# Editing a nanobody against mycobactin synthase protein K

The starting design was a nanobody (VHH) that could not be placed with confidence anywhere on its target, mycobactin synthase protein K from Mycobacteriaceae. All structures and binding effects described here were predicted by computation, and none was measured in an experiment.

Target sequence: MIGSWHGTDGGYLELYWAAKDLISHYYDADPYDLGLHAAIADLSKVNRGFGPLLLPRIVASVFANEPRCRRIMFDPDHRNTATRRLCEWAGCKFLGEHDTTNRRMALYALEAPTTAA

Starting nanobody: QVQLVESGGGLVQAGDSLTLSCAASGRTDIIRIIGWFRQHPGKEREFVASIDLFFGTLYYADSVKGRFTISRDDVKNMVYLQMNSLKPEDTAVYYCAAGTRAGTGRTTGEYDYWGQGTQVTVSS

Predicted starting complex, target first:
């Protein structure tokens, strides 16, 4: 279930299994956790109106298409303040900054909503 | 930084319907939750309904469930409160509020920005 997508504004989206990625070495990964990489400029440019709108649509689609996934992981570079603010706005749990082999990342987990009406 | 303006209030008869609108302007990109509160004369503001703009989750006070519906229009930066089957006890000043943090939106402390209020009066 790993894929990539190129947006209309030159954006980029990549979906991958977090448990099989390097980031799994830095937290207690679930086998069905998914990781999401997206070009930051796309998220900030297309998120208009009431808060960022593209990220919620992507997140909703991921959870709907993979019901076993209970968390989506984000690992922006620690200096990427725009993406870190988006993670905070989305309500992600911050899992610390970690040095990897080629960068220092800020690790965030967005949990699937638990509330039903 | 965020401005909220309510509209659509007025005088109606019991059983009527009314739609309130909340227009948001300014830094609307930071808004995470929008809520409606109401204040009866001599009382504190009470929760009516809220929407989480990230997950789309809707919350309602028990007293309005089944009668009121909160919805949004992201293109117009509007949030609506559709009020059906209105009762005299729904008479209050209705406030729109916006918060920047995740939450159910049931408490006033979750909100950083408030509108001026719009009067709804339901006559018997």
């Amino acid at each position: 279930m790993i894929g990539s997508w190129h947006g209309t504004d030159g954006g980029y989206l990549e979906l991958y299994w977090a448990a099989k990625d390097l980031i799994s070495h830095y937290y207690d990964a679930d086998p069905y956790d998914l990781g999401l990489h997206a070009a930051i400029a796309d998220l900030s440019k297309v998120n208009r109106g009431f808060g960022p709108l593209l990220l919620p649509r992507i997140v909703a689609s991921v959870f709907a298409n993979e019901p076993r996934c209970r968390r989506i992981m984000f690992d922006p570079d620690h200096r990427n303040t725009a993406t870190r603010r988006l993670c905070e706005w989305a309500g992600c749990k911050f899992l610390g900054e970690h040095d990897t082999t080629n960068r220092r990342m800020a690790l965030y987990a967005l949990e699937a909503p638990t509330t039903a009406a | 930084q965020v401005q909220l303006v309510e509209s659509g209030g007025g005088l109606v008869q019991a059983g009527d319907s009314l739609t309130l609108s909340c227009a948001a302007s300014g830094r609307t990109d930071i808004i995470r939750i929008i809520g409606w509160f109401r204040q009866h004369p001599g009382k504190e503001r009470e929760f009516v309904a809220s929407i989480d703009l990230f997950f789309g989750t809707l919350y309602y006070a028990d007293s309005v469930k089944g009668r009121f519906t909160i919805s949004r229009d992201d293109v117009k930066n509007m949030v609506y409160l559709q009020m059906n089957s209105l009762k005299p006890e729904d008479t209050a000043v209705y406030y729109c509020a916006a918060g920047t943090r995740a939450g159910t939106g049931r408490t006033t402390g979750e909100y950083d920005y408030w509108g001026q209020g719009t009067q709804v009066t339901v006559s018997s």

Residues are numbered sequentially along each chain, not by an antibody scheme. Each step edited the working design, meaning the best nanobody up to that point.

## Step 1: I31A

I31, in CDR1, had no assignable target partner and was shortened to alanine. The edit was predicted to be tolerated but brought no gain. The binding mode stayed uncertain, and isoleucine was retained.

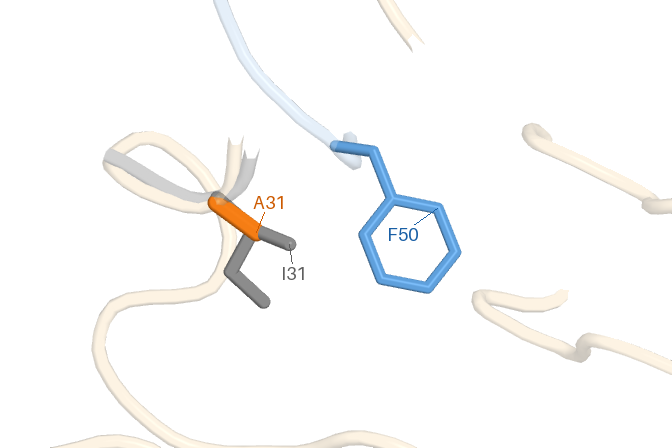
I31A is shown with target F50, with the old side chain gray, the new one orange and target residues blue. Here and below, any dashes link polar atoms that lie close in one sampled model; the text counts only contacts that most of the models share.

## Step 2: R32T

Threonine replaced R32, another CDR1 residue without defined contacts. The variant was a poorer predicted binder and was dropped. Losing arginine's reach or charge may have mattered, but there was no dependable pose to show how.

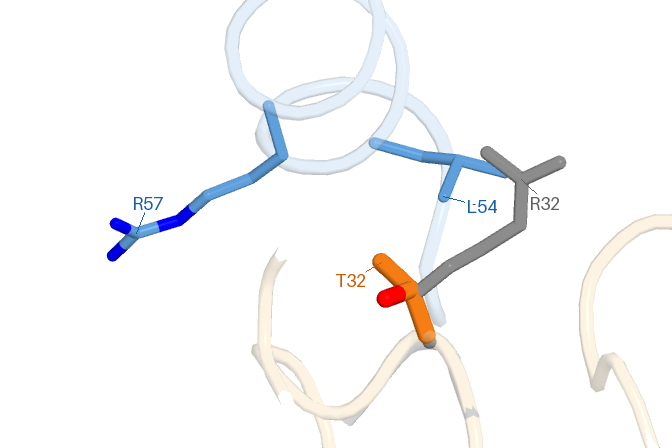
R32T is shown with target L54 and R57, with the old binder laid onto the new pose.

## Step 3: T28L

The polar T28 of CDR1, whose partners were unknown, became a hydrophobic leucine. Predicted binding was essentially unchanged. The added hydrophobic surface did not settle the nanobody on a site, and threonine stayed.

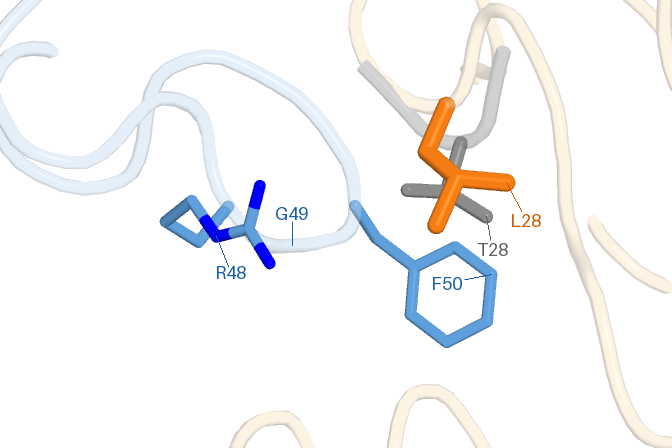
T28L is shown with target R48, G49 and F50.

## Step 4: I30T/R32K

Two CDR1 residues without established contacts changed together, I30 to threonine and R32 to lysine. The pair was expected to reduce affinity and was discarded. Placement remained unclear, and although lysine preserved the positive charge, either edit could have caused the loss.

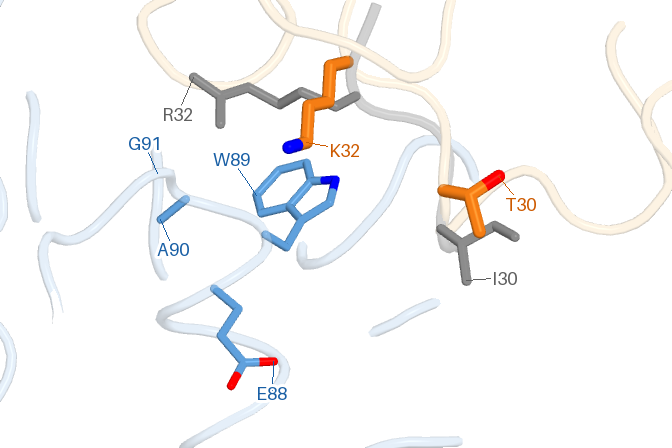
I30T/R32K is shown with target E88, W89, A90 and G91.

## Step 5: Y59D

In CDR2, the aromatic Y59 had no known partner and was exchanged for a small, acidic aspartate. This was predicted to be tolerated, without benefit. No reliable interface emerged, and the working design kept tyrosine.

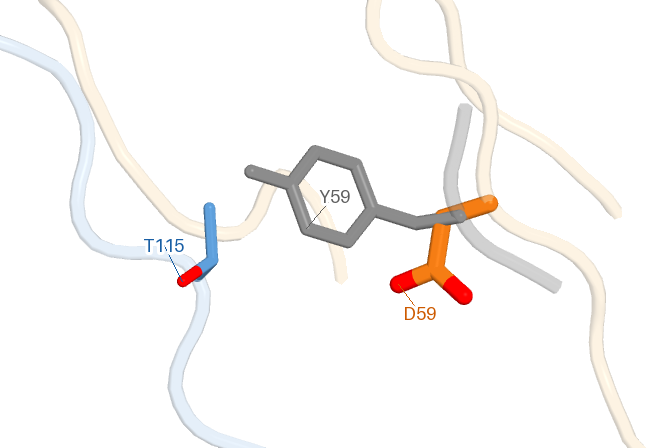
Y59D is shown with target T115.

## Step 6: T100D

Aspartate introduced a negative charge at T100 in CDR3, where contacts were likewise undefined. Expected affinity stayed about the same. The pose was still unresolved, and the edit was not adopted.

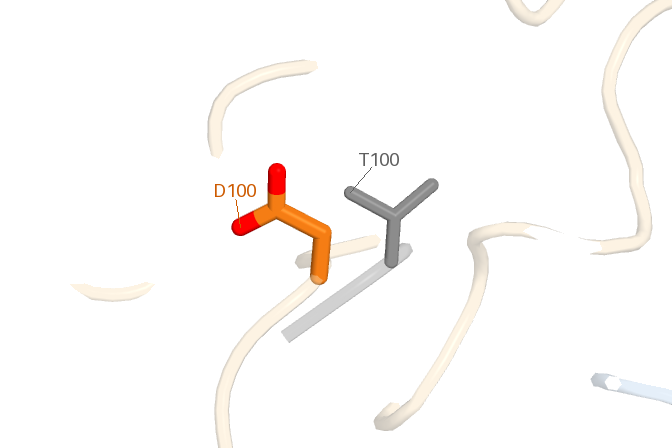
T100D is shown with no target residue close enough to be drawn.

## Step 7: T28W/T100S

Neither threonine had an assigned contact when T28 was enlarged to tryptophan and T100 trimmed to serine. The combination was predicted to be neutral. It gave no trustworthy placement and was set aside.

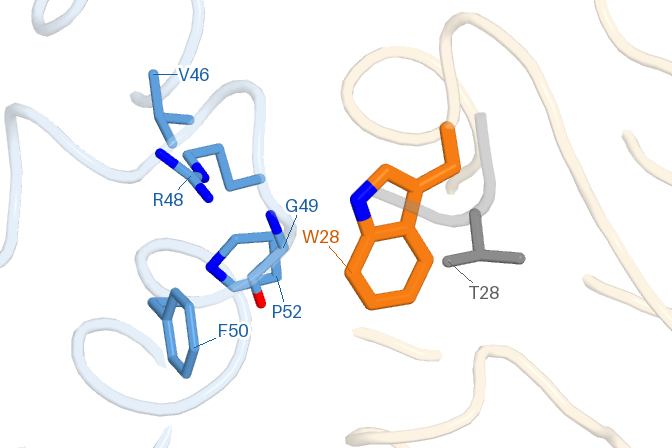
T28W is shown with target V46, R48, G49, F50 and P52.

## Step 8: R32Y/F54W

R32 became tyrosine and F54, in CDR2, became tryptophan; the partners of both were undetermined. The result was a poorer predicted binder, which was not kept. No secure contacts were available to explain the loss or divide it between the edits.

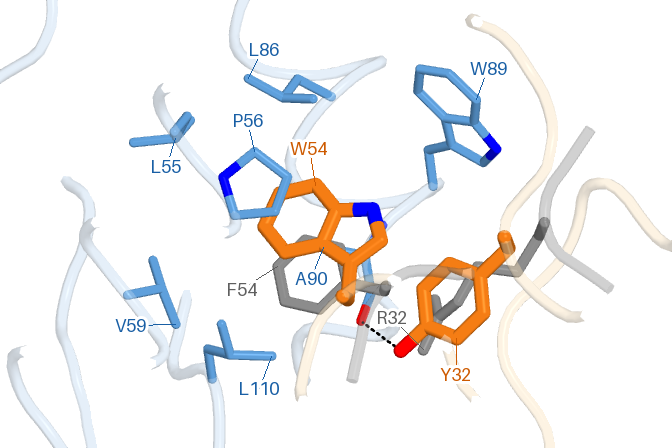
R32Y/F54W is shown with target L55, P56, V59, L86, W89, A90 and L110.

## Step 9: R32I/F54Y

The same two residues, still without known partners, became isoleucine and tyrosine. This pair was predicted to be damaging and was rejected. The pose remained uncertain, but every loss so far had involved removing R32, suggesting that the arginine was useful.

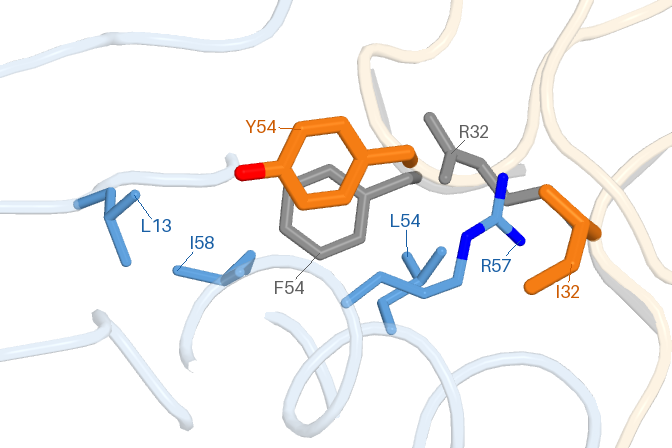
R32I/F54Y is shown with target L13, L54, R57 and I58, with the old binder laid onto the new pose.

## Step 10: L53M/F54M

Methionine replaced both L53 and F54 of the nanobody, CDR2 neighbors with no defined contacts. The pair was predicted to be advantageous, and the variant became the working design.

The nanobody now took up a definite position. Its M53 rested against F50 in a target loop, while M54 lay against target L55 and the helical residues P56, V59, W89 and A90. Methionine is hydrophobic, unbranched and flexible, so it may have followed this nonpolar surface more closely than leucine or a rigid phenyl ring. Neither edit was tested alone, so the gain belonged to the pair.

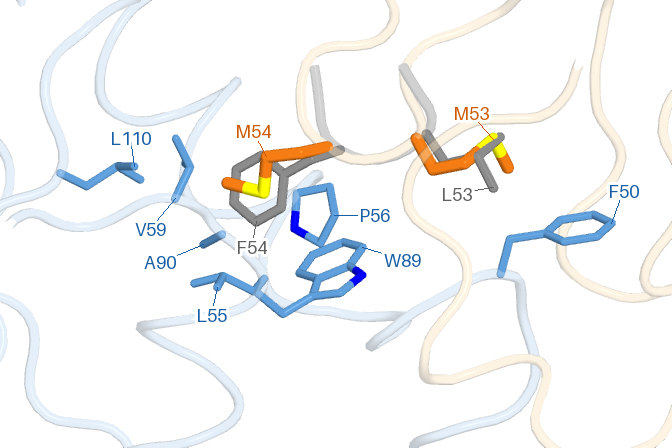
L53M/F54M is shown with target F50, L55, P56, V59, W89, A90 and L110.

## Step 11: T28I/D29K

In CDR1, T28 became isoleucine and D29 became lysine. T28 had hydrogen-bonded to the backbone of target G49 and shared a main-chain hydrogen bond with G51. D29 had only grazed target N47, G49, G51, P52 and W89.

The pair was expected to reduce affinity sharply and was discarded. The nanobody no longer had a reliable pose. Removing a hydroxyl while reversing the adjacent charge may have disturbed the fit to this target loop, though the two effects could not be separated.

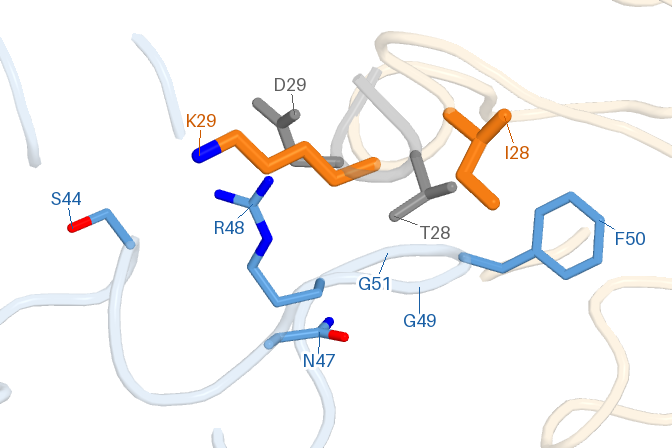
T28I/D29K is shown with target S44, N47, R48, G49, F50 and G51.

## Step 12: I30L

I30, which lightly brushed target W89 from CDR1, was changed to its isomer leucine. The edit was predicted to be tolerated, with no advantage, and was not carried forward. L30 made the same marginal contact, so side-chain branching probably mattered little here. Elsewhere, nanobody R27 came near target R85, a potentially repulsive pairing.

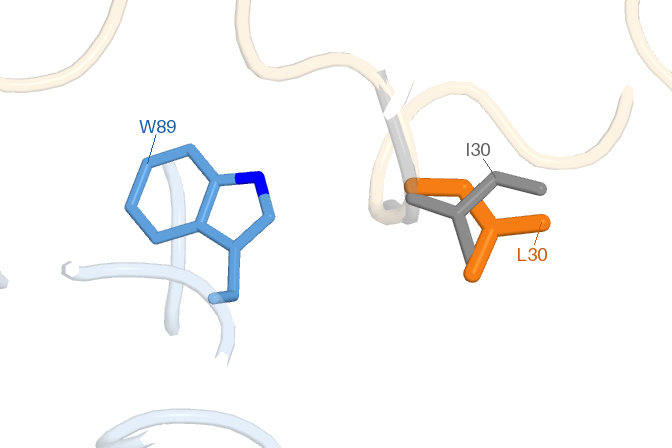
I30L is shown with target W89.

## Step 13: F55W

F55 in CDR2, which lay against target P113, was enlarged to tryptophan. The variant was a better predicted binder and became the working design. W55 kept the P113 contact and also reached target V59 and F63 in a helix and L110 in a strand. The larger indole ring probably covered hydrophobic surface that phenylalanine had left open.

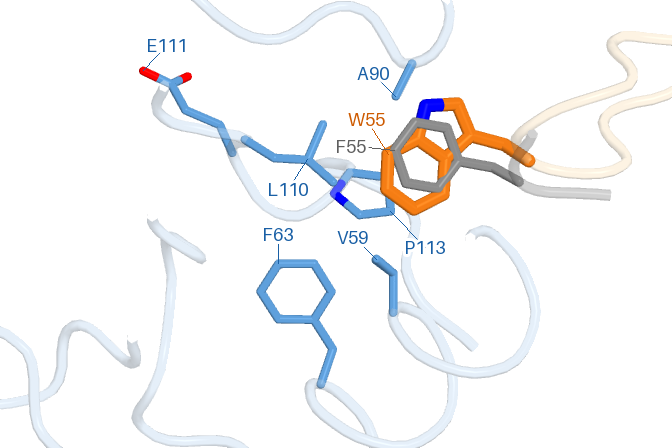
F55W is shown with target V59, F63, A90, L110, E111 and P113.

## Step 14: T28N

Asparagine replaced T28, which was hydrogen-bonded to the target backbone at G49 and G51. Predicted binding hardly changed, and threonine was retained. N28 made no persistent target contact, and nanobody R27 again approached target R85. The hydrogen bonds therefore appeared dispensable in this design, making their loss alone a doubtful explanation for step 11.

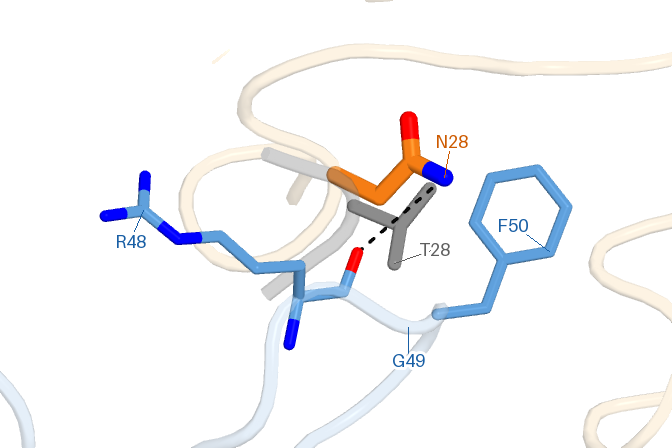
T28N is shown with target R48, G49 and F50.

## Step 15: R32V

R32, which lay against target W89 and hydrogen-bonded to its backbone, was changed to valine. The edit was predicted to be severely damaging, and arginine stayed. The variant could not be placed with confidence. A short, nonpolar valine offers neither arginine's reach nor its side-chain hydrogen-bond donors, so an anchor was probably lost. This agreed with the earlier losses at this position, including the variant with lysine, which lacks arginine's flat guanidinium group.

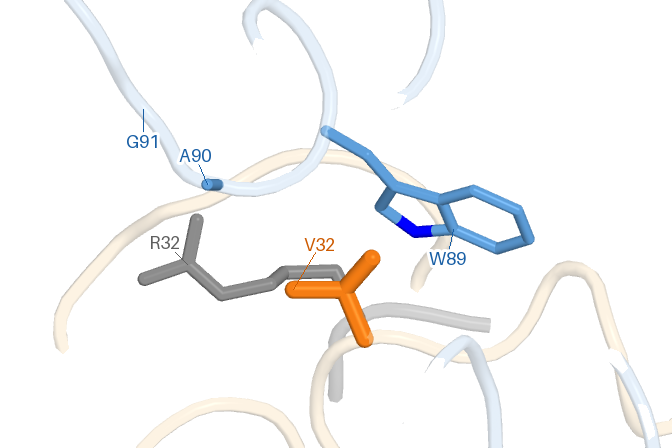
R32V is shown with target W89, A90 and G91.

## Step 16: I34V

I34 in CDR1, which contacted target F50, was shortened by one carbon to valine. The edit was expected to enhance affinity and was kept. V34 still touched F50, and nanobody framework residue D74 gained a salt bridge to target R57. The smaller side chain may have let the nanobody settle differently, although the local contacts alone did not explain the gain.

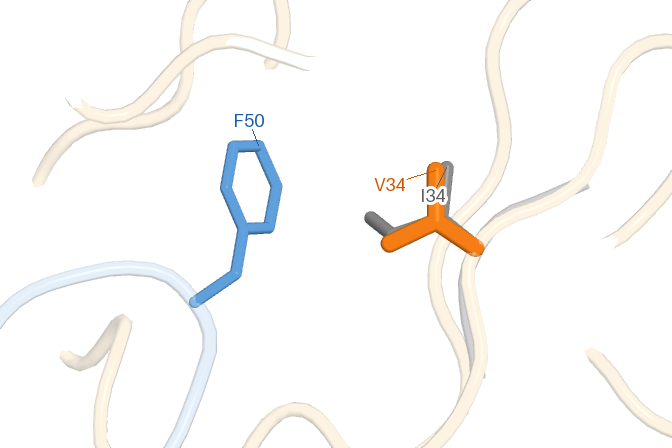
I34V is shown with target F50.

## Final design: I34V/L53M/F54M/F55W

The best design combined the edits of steps 10, 13 and 16. It was a far better predicted binder than the start, though its interface was modelled with only moderate confidence.

Final nanobody: QVQLVESGGGLVQAGDSLTLSCAASGRTDIIRIVGWFRQHPGKEREFVASIDMMWGTLYYADSVKGRFTISRDDVKNMVYLQMNSLKPEDTAVYYCAAGTRAGTGRTTGEYDYWGQGTQVTVSS

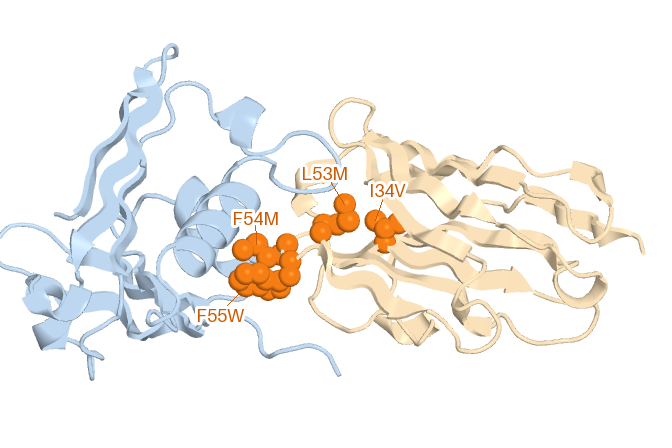
The whole final complex is shown with the target pale blue, the nanobody pale orange and the side chains that differ from the start as orange spheres.

## What the target wants from a binder

The predictions favored hydrophobic coverage of two target regions. Target F50 was met by nanobody A24, I31, V34, M53 and V79, with valine preferred to isoleucine at position 34. The surface formed by target P56, V59, F63, W89, A90, L110 and P113 was covered by nanobody M54 and W55. Flexible methionines at 53 and 54 were favored as a pair, and a large aromatic ring at 55 in its own right.

Among polar contacts, the predictions most clearly favored arginine at nanobody position 32, packed against target W89 and bonded to its backbone. An acidic residue at 74 complemented target R57, although that position was never edited. Nanobody positions 28 and 30 accepted some substitutions without gain. The changes to avoid were replacing R32 and combining isoleucine at 28 with a charge reversal at 29.